Side-chain changes in a minibinder against the protease Prp

The binder covers a mostly helical surface of Prp, a ribosomal processing cysteine protease from Mycoplasmatota. Aliphatic side chains and threonines make up much of this surface, with asparagines and charged residues around them. The binder, 66 residues long, lays its first helix along it and adds contacts from its third helix and the preceding loop.

Target sequence: MTKATFDYQIPESIRFEIVGHAHFAKKGQDIVCSAISTAVFTTLNLLDNILEKEQYQLNSDEQKGIIQYAIKEPHEIVIKIVDNLYRILAMIAEDYPNNLKLTKKIAQN

Starting binder sequence: PIIEYLIEALEDLIVLRLEIQGGKKAKEAVGRIPDVIEKKFRENFPDPEEISKITDELIEEILKEQ

A model of the two together, with the target as the first chain:
């Protein structure tokens, strides 16, 4: 099971974490896992192309299947990019609840 | 239905990339991905590296026409 958390609780900051997928680029093993990996890696590639190194932190561990991403002071378009990733993962989690658990945290905790 | 969700998300991501890299004109030039590109996504699913390559090539081609 993959667990994804999108955290909007901190003002002017966005964080997301994807855990429980040991091989994010693994081909042909699990169609749901592959779709999650595709969505995540294409999003990260775009963010890497538009964000300066000072604007974000990326921690990843392929063996533990962990990606942690934090963005400070995201511009509106960056927010839209992250929302797009959340949206696709939400559709996957609705249809495949045993494969993906998705959490969105907003300023009410 | 998971490939359909992925295709929709990839289309939206391509539009966002075009807006960033080519401005409003480039964004408006692409209403949805061409059928040829959608076919390539389906033929290469679930291969994240090939999907990313196809996406990058499409973006570069559109921006070149601008």
């Amino acid at each position: 099971m993959t667990k994804a958390t999108f955290d909007y609780q901190i003002p002017e900051s966005i964080r997301f974490e994807i855990v429980g997928h040991a091989h994010f680029a693994k081909k042909g093993q699990d169609i749901v896992c592959s779709a999650i990996s595709t969505a995540v890696f294409t999003t990260l590639n775009l963010l890497d192309n538009i964000l300066e190194k000072e604007q974000y932190q990326l921690n990843s561990d392929e063996q533990k299947g962990i990606i942690q991403y934090a963005i400070k002071e995201p511009h509106e378009i960056v927010i839209k990019i992250v929302d797009n990733l959340y949206r696709i993962l939400a559709m996957i989690a609705e249809d495949y609840p045993n494969n993906l658990k998705l959490t969105k945290k907003i300023a009410q905790n | 239905p998971i490939i359909e969700y992925l295709i929709e998300a990839l289309e939206d991501l391509i539009v966002l990339r075009l807006e960033i890299q080519g401005g409003k004109k480039a964004k408006e030039a692409v209403g949805r991905i061409p059928d040829v590109i959608e076919k390539k996504f389906r033929e290469n699913f679930p291969d994240p590296e090939e999907i990313s390559k196809i996406t990058d090539e499409l973006i570069e081609e559109i921006l070149k026409e601008q």

All structures and binding outcomes here are computational estimates, and none has been measured. Each mutant is compared with the parent sequence, meaning the best design so far, and changes always refer to the binder.

The first mutant, D56N, is predicted to be neutral. In the binder's third helix, D56 only grazes the target's N45, while the similarly sized but uncharged asparagine hydrogen bonds to the target's N49. The new bond brings no evident advantage, and the parent sequence stays as it is.

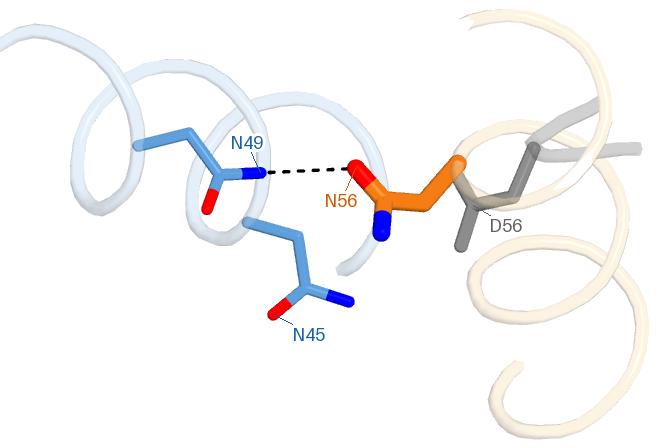
D56N near the target's N45 and N49, with the old side chain in gray, the new one in orange and target residues in blue. Here and below, any dashes link polar atoms that lie close in one sampled model; some don't hold up in repeat predictions, and the text doesn't count them.

With Y5K, in the first helix, predicted affinity is about the same. The tyrosine packs against the target's M91 and D95 and hydrogen bonds to D95. Lysine still lies against M91 and forms a salt bridge with D95, so its long chain and charged tip may stand in for the ring and hydroxyl. Y5 is retained.

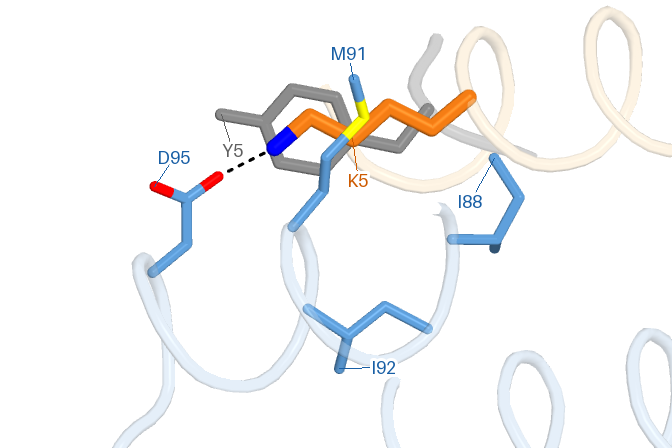
Y5K with the target's I88, M91, I92 and D95.

L16V gives a poorer predicted binder. L16, farther along the first helix, rests on the target's K80 and I81, and the mutant cannot be placed reliably on the target. Valine is shorter and less suited to a helix, so a loss of reach or of helix stability could be responsible.

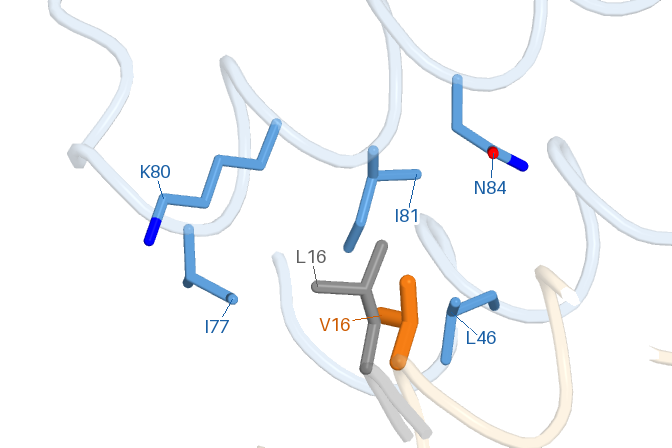
L16V with the target's L46, I77, K80, I81 and N84.

The change I2W is predicted to be deleterious. At the start of the first helix, I2 sits in a hydrophobic cluster formed by the target's I31, V32, A35, I92 and Y96. The tryptophan mutant has no dependable bound model, but a plausible reading is that its broad, rigid ring is too large for this space.

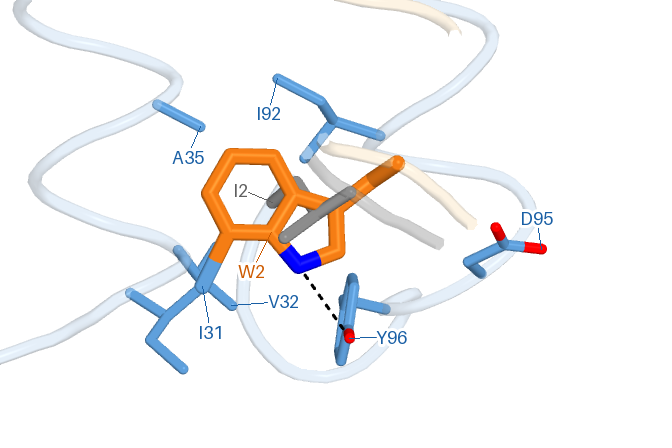
I2W with the target's I31, V32, A35, I92, D95 and Y96.

Predicted affinity falls with P48G. The proline begins the third helix and packs against the target's T38, whereas the mutant's position on the target is uncertain. Glycine removes the ring and frees the backbone, and either effect might loosen this corner of the interface.

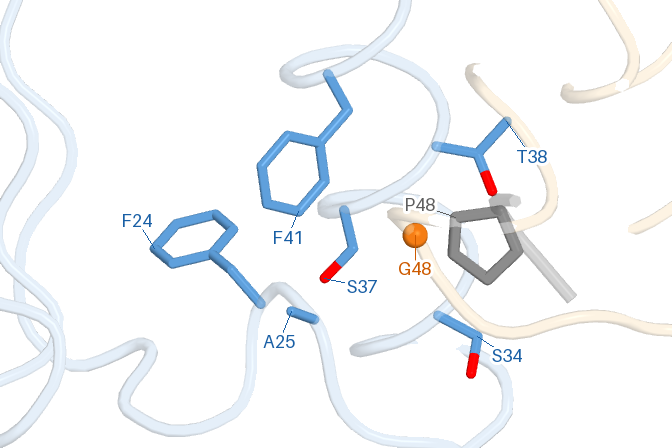
P48G with the target's F24, A25, S34, S37, T38 and F41.

The double mutant D12N/I59V is a better predicted binder. In the first helix, D12 forms a salt bridge with the target's R87, which N12 exchanges for a hydrogen bond to the target's N84. Position 59, in the third helix, makes no lasting target contact as either isoleucine or valine. The binder's L16 also gains packing against the target's I77. The helix may be settling more closely, but neither change is tested alone, so neither can take the credit. Both enter the parent sequence.

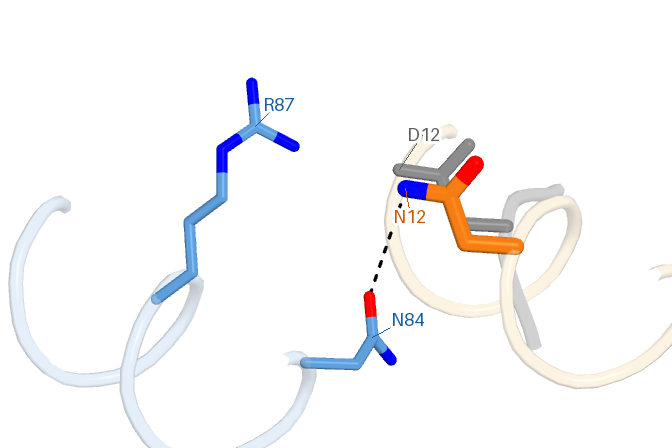
D12N with the target's N84 and R87.

D47P is predicted to be harmful. D47, in the loop before the third helix, lies against the target's K27, while proline hardly reaches it. Proline also removes a negative charge near the lysine and constrains the backbone just before the binder's P48, and either could contribute.

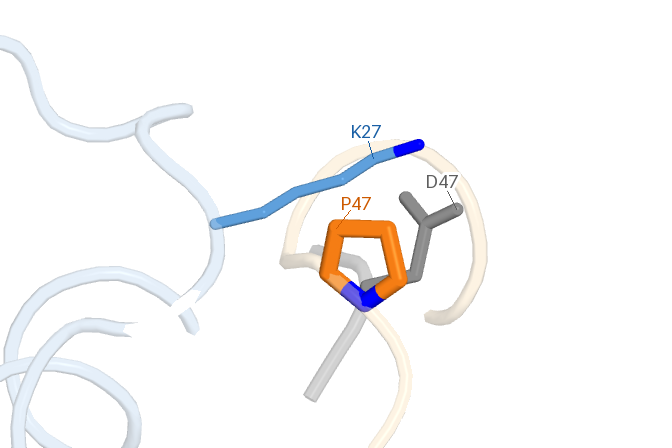
D47P with the target's K27.

For L13I, predicted affinity is lower. From the middle of the first helix, L13 packs against the target's T42 and L46, but isoleucine keeps only T42. The two side chains have the same size, yet isoleucine branches closer to the backbone, which appears to leave it short of L46.

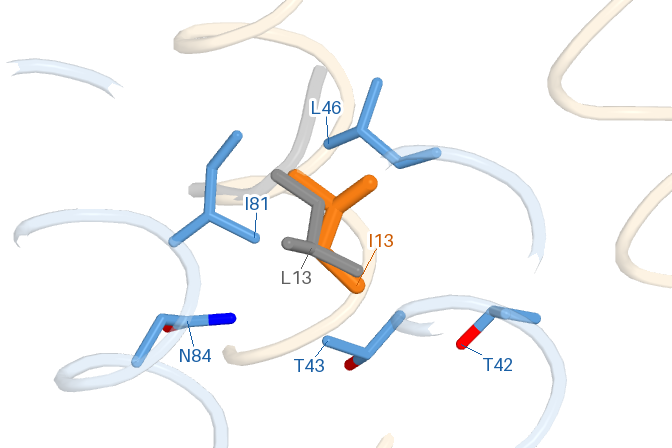
L13I with the target's T42, T43, L46, I81 and N84.

Y5L together with L16V is predicted to be strongly deleterious. In the parent sequence, Y5 packs against the target's I88 and M91 and hydrogen bonds to D95, while L16 covers the target's I77, K80 and I81. No trustworthy complex emerges for the mutant. Leucine lacks the polar tip that tyrosine and lysine offer D95, but L16V was already unfavorable in the starting design, so the cost of Y5L itself is unknown.

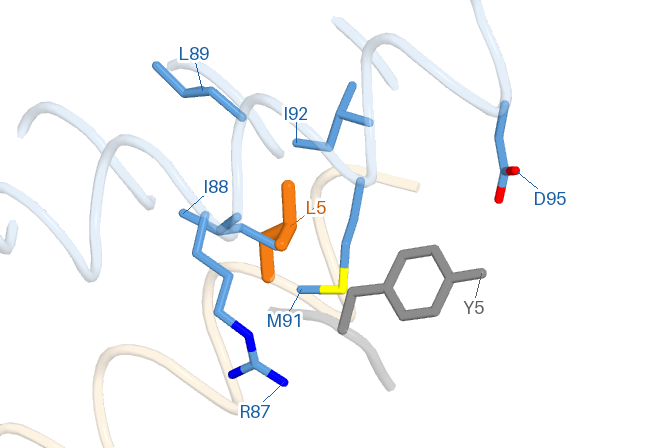
Y5L, with the mutant laid onto the parent's pose, beside the target's R87, I88, L89, M91, I92 and D95.

With S52A, predicted affinity rises. This third-helix serine packs against the target's F41 and hydrogen bonds to N45, whereas alanine packs against both. Elsewhere, the binder's L6 loses contact with the target's A39. A methyl group probably suits the neighboring aromatic ring better than a hydroxyl does, and alanine also favors a helix, which together may outweigh the lost hydrogen bond. S52A joins the parent sequence.

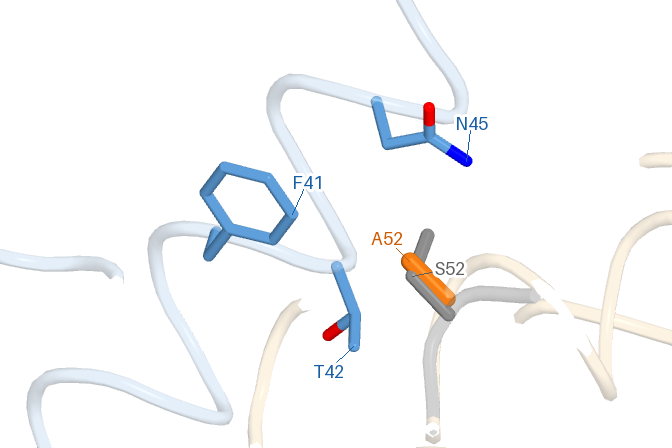
S52A with the target's F41, T42 and N45.

The pair L16A/P48Q makes a far poorer predicted binder. L16 covers the target's I77, K80 and I81, and P48 now nestles among the target's A25, S37, T38 and F41. The mutant cannot be positioned with confidence. Alanine removes most of the leucine side chain, and glutamine replaces a compact ring with a flexible polar chain. Both fit the earlier losses at these positions, though their shares cannot be separated.

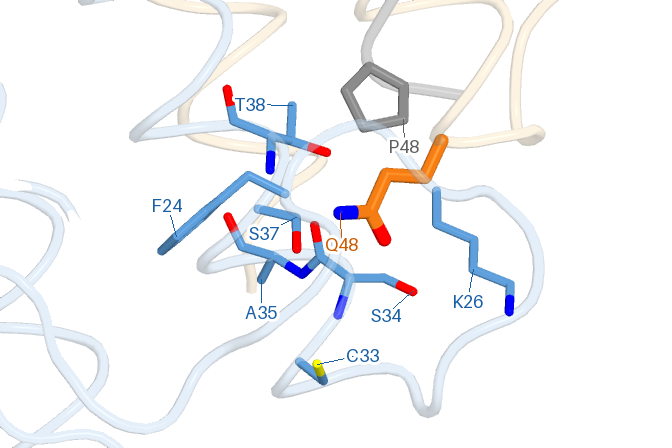
P48Q, with the mutant laid onto the parent's pose, beside the target's F24, K26, C33, S34, A35, S37 and T38.

L6A lowers predicted affinity sharply. In the first helix, L6 spans the target's A35 and I88, and alanine reaches only A35. The binder's I3, Y5 and E8 pick up new packing, but Y5 loses the target's I88, L16 loses I77, and the backbone of the binder's A9 loses its hydrogen bond to the target's N84. Such widespread shifts suggest that L6 helps seat the whole helix.

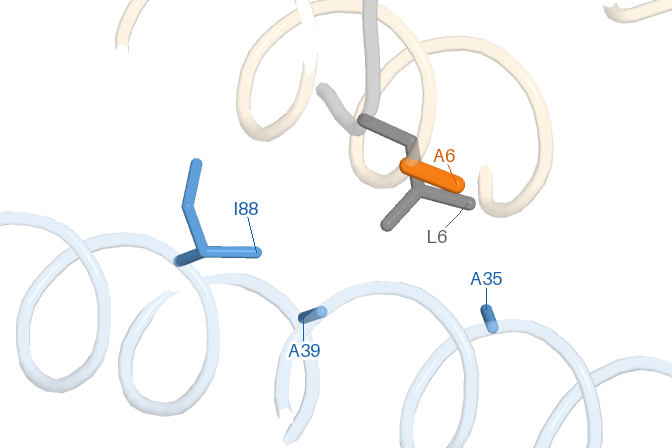
L6A with the target's A35, A39 and I88.

D56N, made in the current parent sequence, is predicted to be harmful. Here D56 hydrogen bonds to the target's N45 and N49, while asparagine merely brushes N49. In the starting design the aspartate had little contact to lose, which may explain why the same change was predicted to be neutral there. The effect of a change can depend on the rest of the sequence.

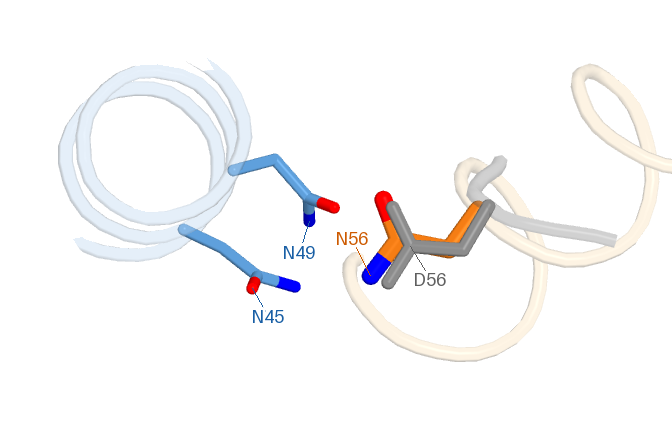
D56N with the target's N45 and N49.

L13I in the current parent sequence gives a poorer predicted binder. Isoleucine again holds the target's T42 and misses L46, and this time the binder's E19 also loses the target's I77. The same result in both backgrounds supports a preference for leucine's shape.

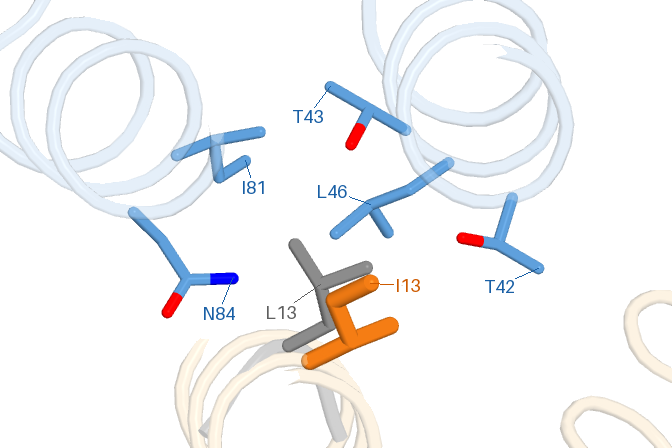
L13I with the target's T42, T43, L46, I81 and N84.

Predicted affinity is lower with R17K. The first-helix arginine packs against the target's L46 and N49, and lysine keeps only L46. The binder's L13 also loses L46, its A52 loses the target's N45, and its L6 shifts from the target's I88 to T38 and A39. Since the charge is unchanged, arginine's longer reach and flat end are the likelier reasons for the difference.

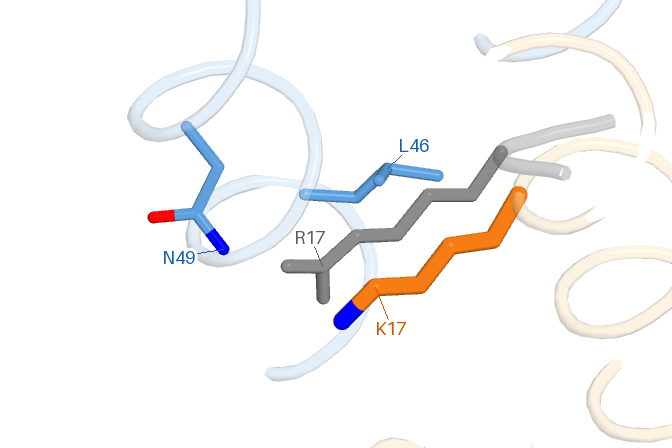
R17K with the target's L46 and N49.

The change A9F is predicted to be beneficial. In the first helix, A9 packs against the target's I88 and makes a backbone hydrogen bond to N84. Phenylalanine keeps these contacts and adds packing against the target's A39 and N84, although the binder's R17 loses the target's N49. The ring seems to fill room that alanine leaves empty between the target's helices. A9F is carried forward.

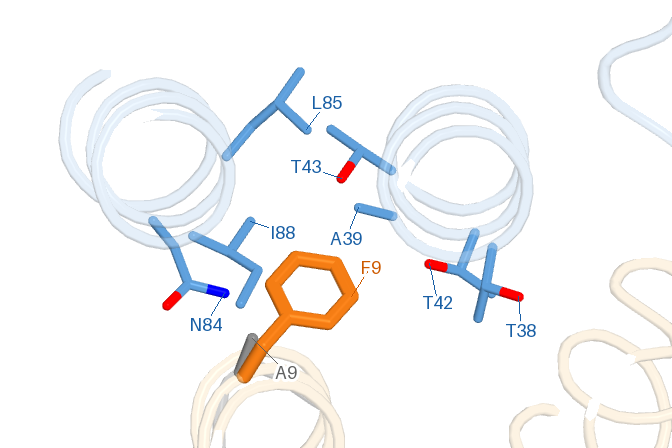
A9F with the target's T38, A39, T42, T43, N84, L85 and I88.

The best design overall combines A9F, D12N, S52A and I59V. It is a far better predicted binder than the starting sequence, and its interface is modelled with confidence.

Final binder sequence: PIIEYLIEFLENLIVLRLEIQGGKKAKEAVGRIPDVIEKKFRENFPDPEEIAKITDELVEEILKEQ

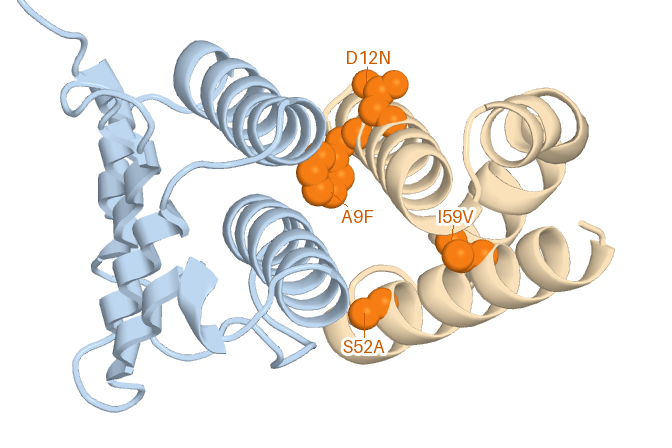
The final complex, with the target in pale blue, the binder in pale orange and side chains that differ from the start as orange spheres.

Against this target, the predictions favor a first helix with a row of well-fitted hydrophobic side chains. These are isoleucine at binder position 2 for the cluster around the target's I31 and I92, leucine at 6 for A35 and I88, phenylalanine at 9 for A39, N84 and I88, leucine at 13 for T42 and L46, and leucine at 16 for I77, K80 and I81. Position 5 accepts tyrosine or, in the starting design, lysine, each pairing with the target's D95, and arginine is preferred to lysine at 17. N12 and V59 are supported only as a pair.

In the loop and third helix, the predictions favor aspartate at 47 beside the target's K27, proline at 48 against T38 and F41, alanine at 52 against F41 and N45, and aspartate at 56 where it can hydrogen bond to N45. They argue against shortening L6 or L16, isoleucine at 13, tryptophan at 2, proline at 47 and glycine at 48. Added bulk is favored at position 9, where the target appears to have room for it.